Designing a minibinder against AbiGI

A glutamate juts from a helix among mostly nonpolar neighbors at this site on abortive infection protein AbiGI, from Latilactobacillus fuchuensis. Facing it is a 66-residue binder with three helices. All structures here are models, so every effect on binding is a prediction, not a measurement.

Target sequence: MATGVYIDPLEFGDDIAALQYSLAKGVFPKDTALFLYGMNDRTPSTYDMRFPLPYAYSTKKDAPIKIYRQKKEFYEIGITTTKTPGGHMVKAYNVERTLCDIL

Starting binder: SSSPLSPPNSPKAISIGKKIIKLAKKGKKKPKIPKKIIKLIKELIKEIGPIPSKKLLLKIKNGKVQ

Computed backbone of the complex, before any changes:
């Protein structure tokens, strides 16, 4: 991870892509994945991101995100790539894994 | 050292997922998962069929995911 790199989500024009660029190991789960798949009615006010244990979250990020950590062997299950509304590729959990996490 | 990636979501998986979410949001202030949603989840797992997805579901339901 590059120290001191910050991409303002509003200036980038794609909040989700900016978070992915800043937090390379993050994967979008839960309501954020649902939004990416067109399954939610509204844009989330906070974005969810999951990281593998052990992961030290940097406090230099001011974006409104919820951080989740999981053992690496489980964190890796169901990871796929998808396009954001801005057309950028990001990592998100697939539909079945996302539903398992929510329900 | 590279992350294993799952295949992209199929259109059928997305369609079933939308039905599940709609049912879960529309009538569900109840604490437990309705039988109709459980049946759709089982159909989704059968449609997709990857062993890792079944293992994850079982681990999450049994509280073994850490």
């Amino acid at each position: 991870m590059a120290t001191g790199v910050y991409i303002d989500p509003l200036e980038f024009g794609d909040d989700i892509a900016a978070l992915q660029y800043s937090l390379a190991k993050g994967v979008f789960p839960k309501d954020t994945a649902l939004f990416l798949y067109g399954m939610n009615d509204r844009t989330p006010s906070t974005y969810d991101m999951r990281f593998p244990l052990p992961y030290a979250y940097s406090t230099k990020k001011d974006a409104p995100i919820k951080i989740y950590r999981q053992k690496k062997e489980f964190y890796e299950i169901g990871i796929t790539t998808t396009k954001t509304p801005g057309g950028h590729m990001v990592k998100a959990y697939n539909v079945e894994r996302t539903l398992c996490d929510i329900l | 050292s590279s992350s294993p990636l799952s295949p992209p979501n199929s259109p059928k998986a997305i369609s079933i997922g939308k039905k599940i979410i709609k049912l879960a949001k529309k009538g569900k202030k109840k604490p437990k998962i309705p039988k109709k949603i459980i049946k759709l989840i089982k159909e989704l797992i059968k449609e997709i069929g990857p062993i890792p997805s079944k293992k994850l579901l079982l681990k999450i339901k049994n509280g073994k995911v850490q």

That glutamate is target Glu96. The binder's N-terminal loop runs along target Ile79 and Thr80, its first helix covers target Leu34, Met39 and Leu99, and its other helices meet target Glu96 and Cys100. Each variant makes substitutions in the reference, the best binder so far.

1. What do P34K and V65F do together? Prediction: The variant ranks better and becomes the reference. Binder position 34 has no lasting target contact before or after, while Phe65 grazes target Leu103, which valine did not. Binder Ile14 also gains target Tyr37, and binder Lys25 forms a salt bridge with target Asp41. Neither substitution can take sole credit.

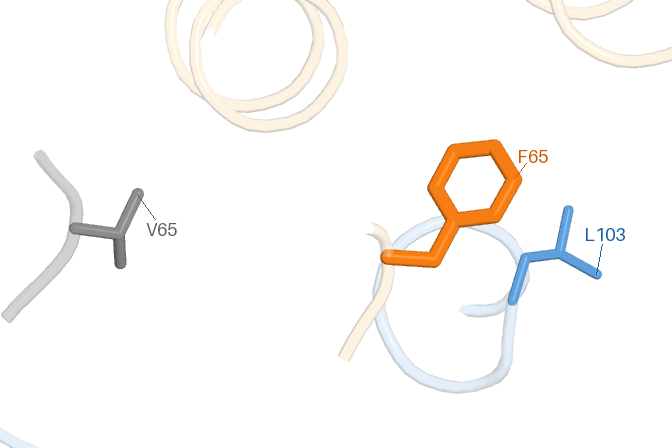
V65F near target Leu103, with the old binder laid onto the new pose; in close-ups, old side chains are gray, new ones orange and target residues blue. These views use one predicted model apiece and draw its polar contacts as dashes; the discussion ignores those that don't recur across predictions.

2. How does I60P fare in the third helix? Prediction: It is expected to reduce affinity. Binder Ile60 rests against target Cys100, and proline loses that contact. Lacking a backbone NH, proline may also disturb the helix.

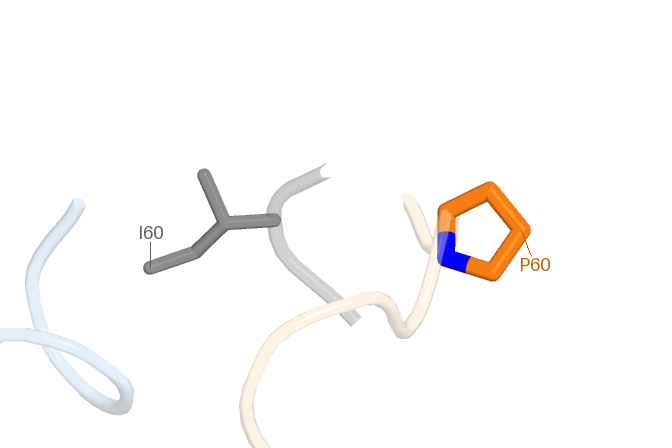
I60P, with the old binder laid onto the new pose and no target residue close enough to draw.

3. What follows from N9G in the N-terminal loop? Prediction: The complex is predicted to be greatly destabilized, with no reliable pose. Binder Asn9 nestles among target Tyr37, Asn94 and Val95 and hydrogen-bonds to the Val95 backbone. Glycine removes the side chain and adds flexibility, so this lone substitution suggests that asparagine anchors the loop.

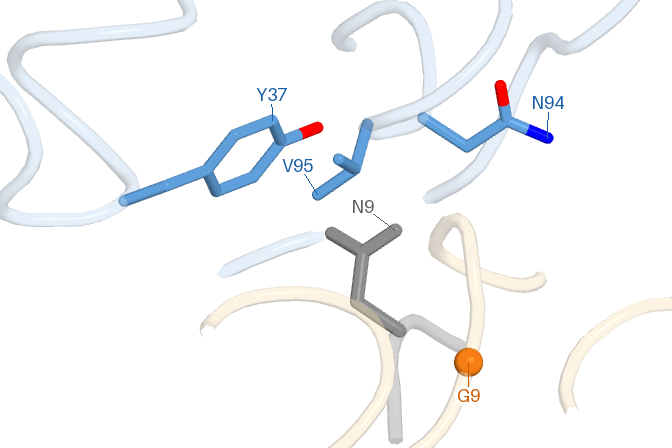
N9G laid onto the earlier pose, beside target Tyr37, Asn94 and Val95.

4. Where do A13R and Q66L leave the design? Prediction: It ranks worse. Binder Ala13 skims target Val95, whereas arginine forms a salt bridge with target Glu96. Binder Leu66 reaches target Leu103, where glutamine had no steady partner. However, the Tyr37 contact and Asp41 salt bridge gained in variant 1 vanish. Attractive new contacts need not add up to a gain.

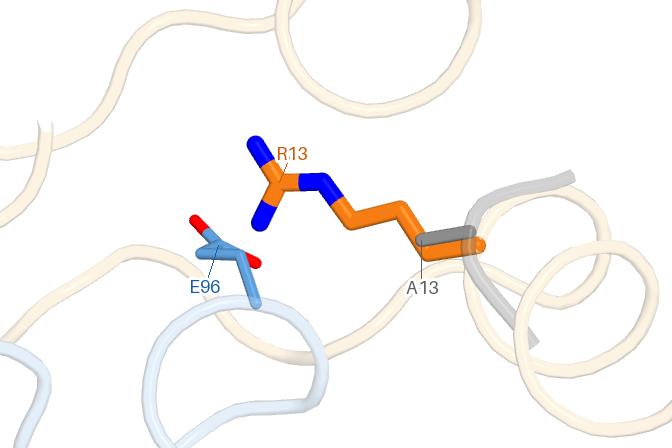
A13R beside target Glu96.

5. What about I14P with F65D? Prediction: The pair is expected to hurt greatly, and the binder cannot be placed with confidence. In the reference, binder Ile14 lies against target Tyr37 and Met39, and Phe65 brushes target Leu103. Proline may distort the first helix, and aspartate is a poor match for leucine; either could be responsible.

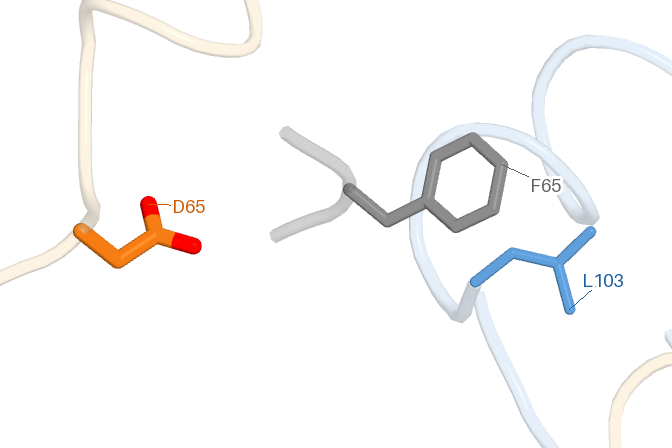
F65D laid onto the earlier pose, near target Leu103.

6. How do N9L, I21Q, L56Q and F65I combine? Prediction: They rank far worse, leaving the pose uncertain. Leucine cannot make the side-chain hydrogen bonds available to binder Asn9. Polar glutamines replace binder Ile21, on target Leu34 and Leu99, and binder Leu56, on target Ile77 and Cys100, while the ring near target Leu103 goes. Mismatched polarity at several spots is a plausible cause.

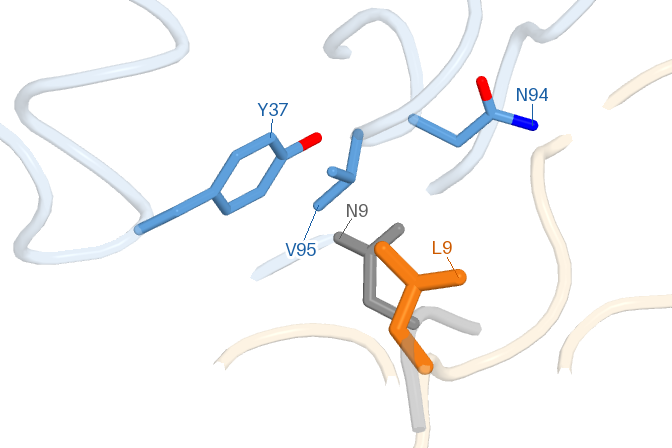
N9L laid onto the earlier pose, beside target Tyr37, Asn94 and Val95.

7. What comes of L5P, K28I, I48L and F65V? Prediction: Affinity is expected to fall. Binder Pro5 only grazes target Ile79, which leucine covered, and Val65 loses target Leu103. Binder position 28 trades a hydrogen bond to the target Ile102 backbone for packing against Leu103, while Leu48 keeps target Glu96. Contacts with target Tyr37, Asp41 and Cys100 also drop away, so the cost may be shared.

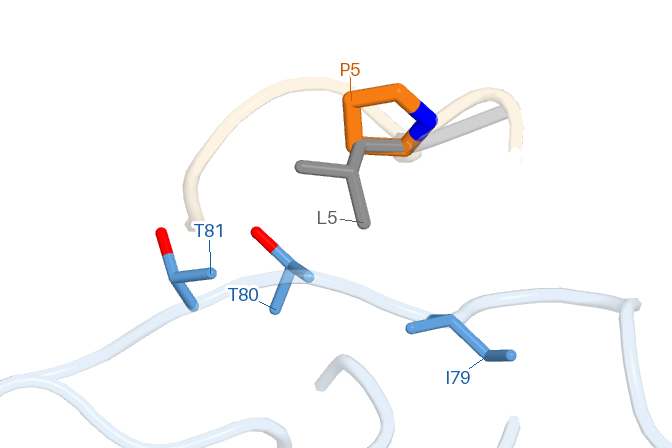
L5P beside target Ile79, Thr80 and Thr81.

8. What is the effect of L5M, G17R, L56M and F65L? Prediction: They are predicted to destabilize the complex severely, and no dependable pose emerges. Three substitutions keep nonpolar side chains facing target Ile79, Ile77, Cys100 and Leu103. Binder Gly17, though, sits close to target Met39, Val95 and Leu99, where a long, charged arginine may not fit. It is the likeliest suspect, but is not tested alone.

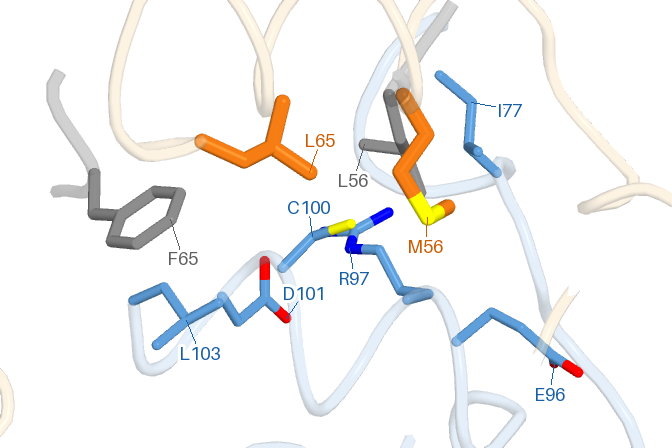
L56M and F65L with target Ile77, Glu96, Arg97, Cys100, Asp101 and Leu103.

9. Does N62Y, in the third helix, matter? Prediction: It is expected to enhance affinity, and this variant becomes the reference. Neither side chain holds a steady contact with the target, and the interactions of binder Ile14 with target Tyr37 and binder Lys25 with target Asp41 disappear. The contacts do not explain the gain.

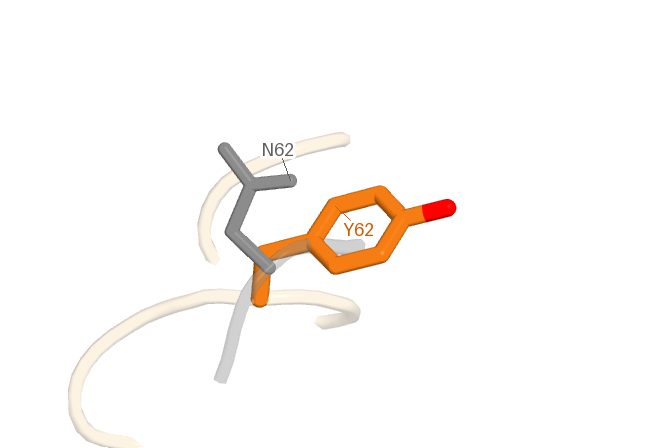
N62Y, with no target residue close enough to draw.

10. What does K61L do? Prediction: The ranking is about level, so the reference stays. Binder Lys61 has no stable partner, while leucine settles against target Leu99 and Cys100, a good nonpolar match. Yet binder Leu56 loses target Arg97 and Cys100, and binder Ile60 loses target Leu99. Packing seems to be redistributed more than increased.

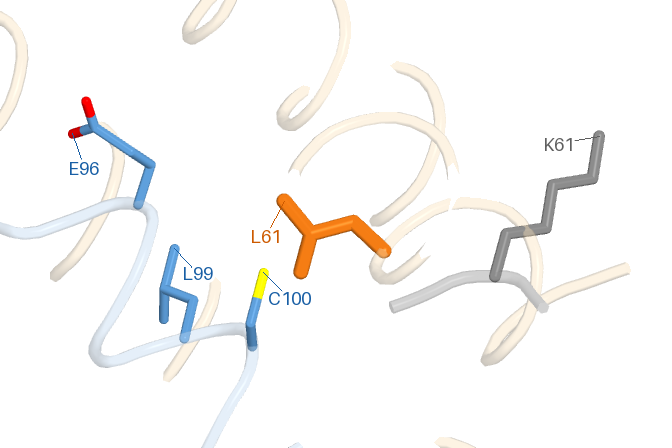
K61L beside target Glu96, Leu99 and Cys100.

11. What happens with I48L alone? Prediction: Expected affinity is essentially unchanged, and the substitution is not kept. Both isomers lie against target Glu96, presumably along its hydrocarbon portion. With small gains and losses elsewhere, this binder position appears to accept either shape.

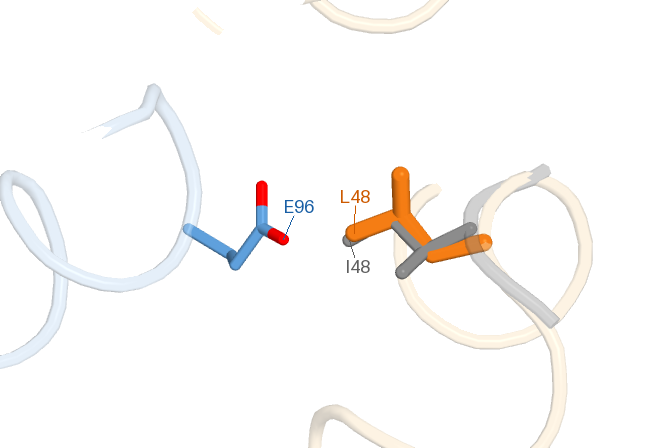
I48L beside target Glu96.

12. And L57M? Prediction: It ranks about the same, leaving the reference in place. Binder Leu57 leans on target Glu96, whereas methionine lightly touches target Cys100, and binder Ile60 loses target Leu99. Another flexible nonpolar side chain seems tolerable here.

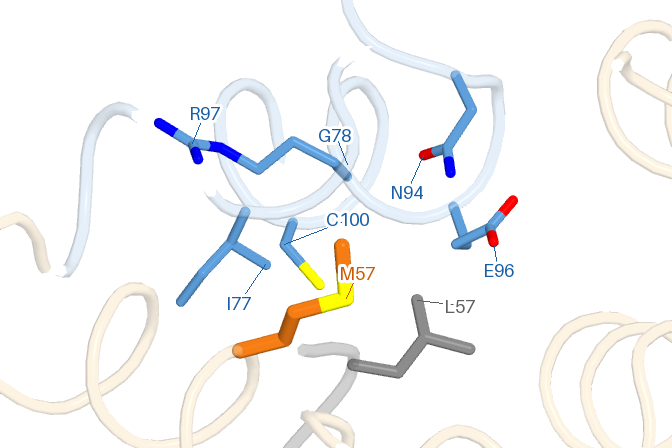
L57M near target Ile77, Glu96, Arg97 and Cys100, with the old binder laid onto the new pose.

13. How do L5I, P7V, A13L and K18E fare? Prediction: A large loss of affinity is expected, with no trustworthy pose. In the reference, binder Leu5 covers target Ile79, the Pro7 backbone bonds to target Thr80, Ala13 skims target Val95 and Lys18 rests on target Met39. Reshaping the loop, crowding Val95 or reversing a charge could each contribute.

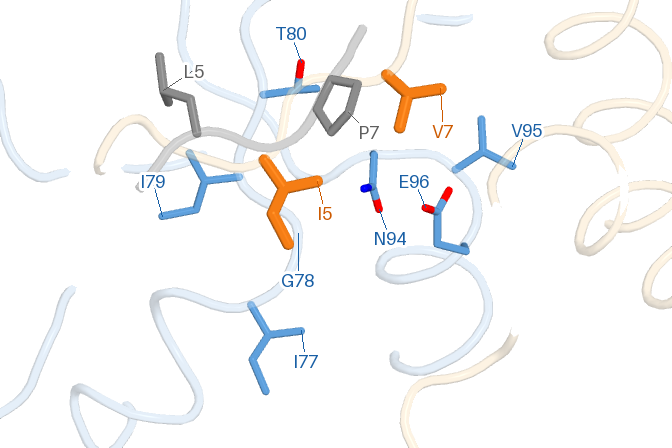
L5I and P7V laid onto the earlier pose, near target Gly78, Ile79, Thr80 and Val95.

14. What do S2P, K32E, K54S and K61L bring? Prediction: They are predicted to stabilize the complex greatly, and all four enter the reference. Binder positions 2 and 32 remain without steady target contacts. Ser54 packs against target Glu96 and hydrogen-bonds to it, which lysine did not, and Leu61 again covers target Leu99 and Cys100. Binder Leu57 takes over target Ile77 and Arg97 from Leu56. Since K61L alone was neutral, the gain appears to need at least one other substitution, plausibly the serine.

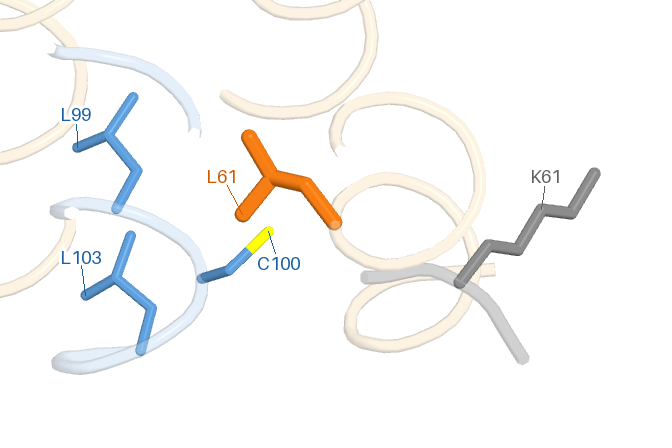
K61L near target Leu99, Cys100 and Leu103, with the old binder laid onto the new pose.

15. What results from A13V, L44F, I48F and F65N? Prediction: This variant ranks far worse. Binder Val13 presses more closely on target Val95 than alanine did, and position 44 moves from grazing target Leu99 to meeting Glu96. But Phe48 loses target Glu96, and Asn65 loses target Leu103. The hydrogen bonds from binder Ser54 to Glu96 and binder Asn9 to target Tyr37 also break, perhaps because the added bulk unsettles the fit.

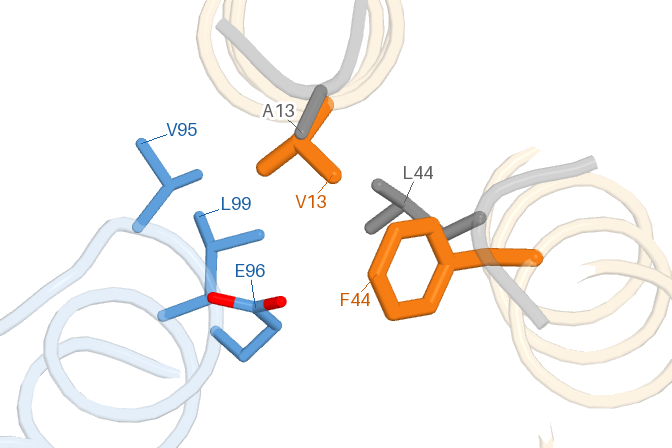
A13V and L44F with target Val95, Glu96 and Leu99.

16. How does the binder respond to P4I, N9L, K18P and I60E? Prediction: The set is expected to hurt badly. The pose shifts: binder position 4, previously free, forms backbone hydrogen bonds with target Thr80 and Thr81, while binder Leu5 and Ser6 let go of target Ile79. Binder Leu9 keeps only packing against target Tyr37, although Pro18 and Glu60 still touch target Met39 and Cys100. The loop seems to slip along the strand, consistent with losing its asparagine anchor.

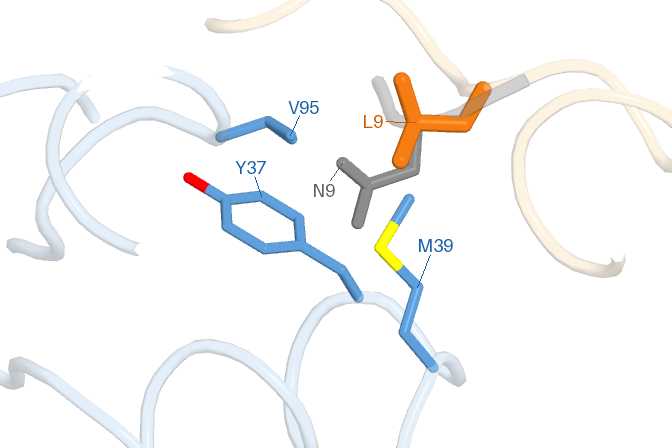
N9L near target Tyr37, Met39 and Val95, with the old binder laid onto the new pose.

17. What do K18R, I20R, L44I and F65M produce? Prediction: Modeled affinity drops sharply, and the pose is unresolved. In the reference, binder Lys18 meets target Met39, Ile20 and more lightly Leu44 meet target Leu99, and Phe65 sits on target Leu103. Putting arginine's charge against Leu99 is the most evident mismatch, though its share is unknown.

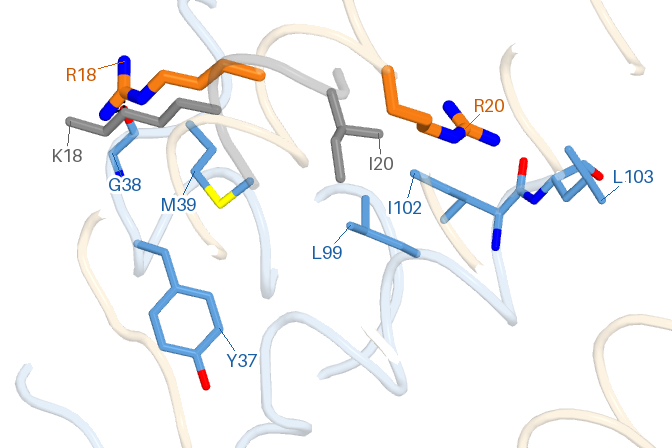
K18R and I20R with target Tyr37, Met39, Leu99, Ile102 and Leu103.

Variant 14 is the best overall, ranking far better than the start, with a confidently predicted interface. It carries S2P, K32E, P34K, K54S, K61L, N62Y and V65F.

Final binder: SPSPLSPPNSPKAISIGKKIIKLAKKGKKKPEIKKKIIKLIKELIKEIGPIPSSKLLLKILYGKFQ

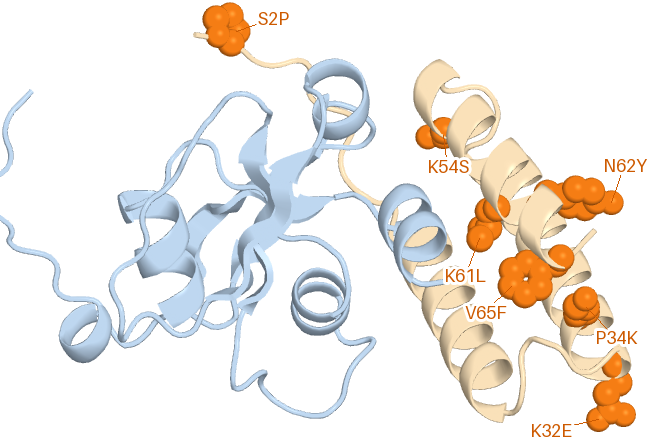
The final complex, with the target pale blue, the binder pale orange and side chains that differ from the start as orange spheres.

What does this target want? The predictions favor a binder loop that pairs through its backbone with target Ile79 and Thr80, with Leu5 covering Ile79 and Asn9 hydrogen-bonding to target Tyr37 and Val95. They favor nonpolar side chains at binder positions 14, 20 and 21 over target Met39, Leu99 and Leu34, and at 57, 60 and 61 around target Cys100. Target Glu96 appears well served by a small hydrogen-bond donor at binder position 54 and isoleucine or leucine at 48, and target Leu103 by phenylalanine at 65, although the serine and phenylalanine are never tested alone.

The clearest things to avoid are removing binder Asn9 and putting proline at position 60. Combined substitutions also argue, less firmly, against prolines in the first helix, extra bulk at binder positions 13 and 17, and charged or polar side chains facing the target's leucines.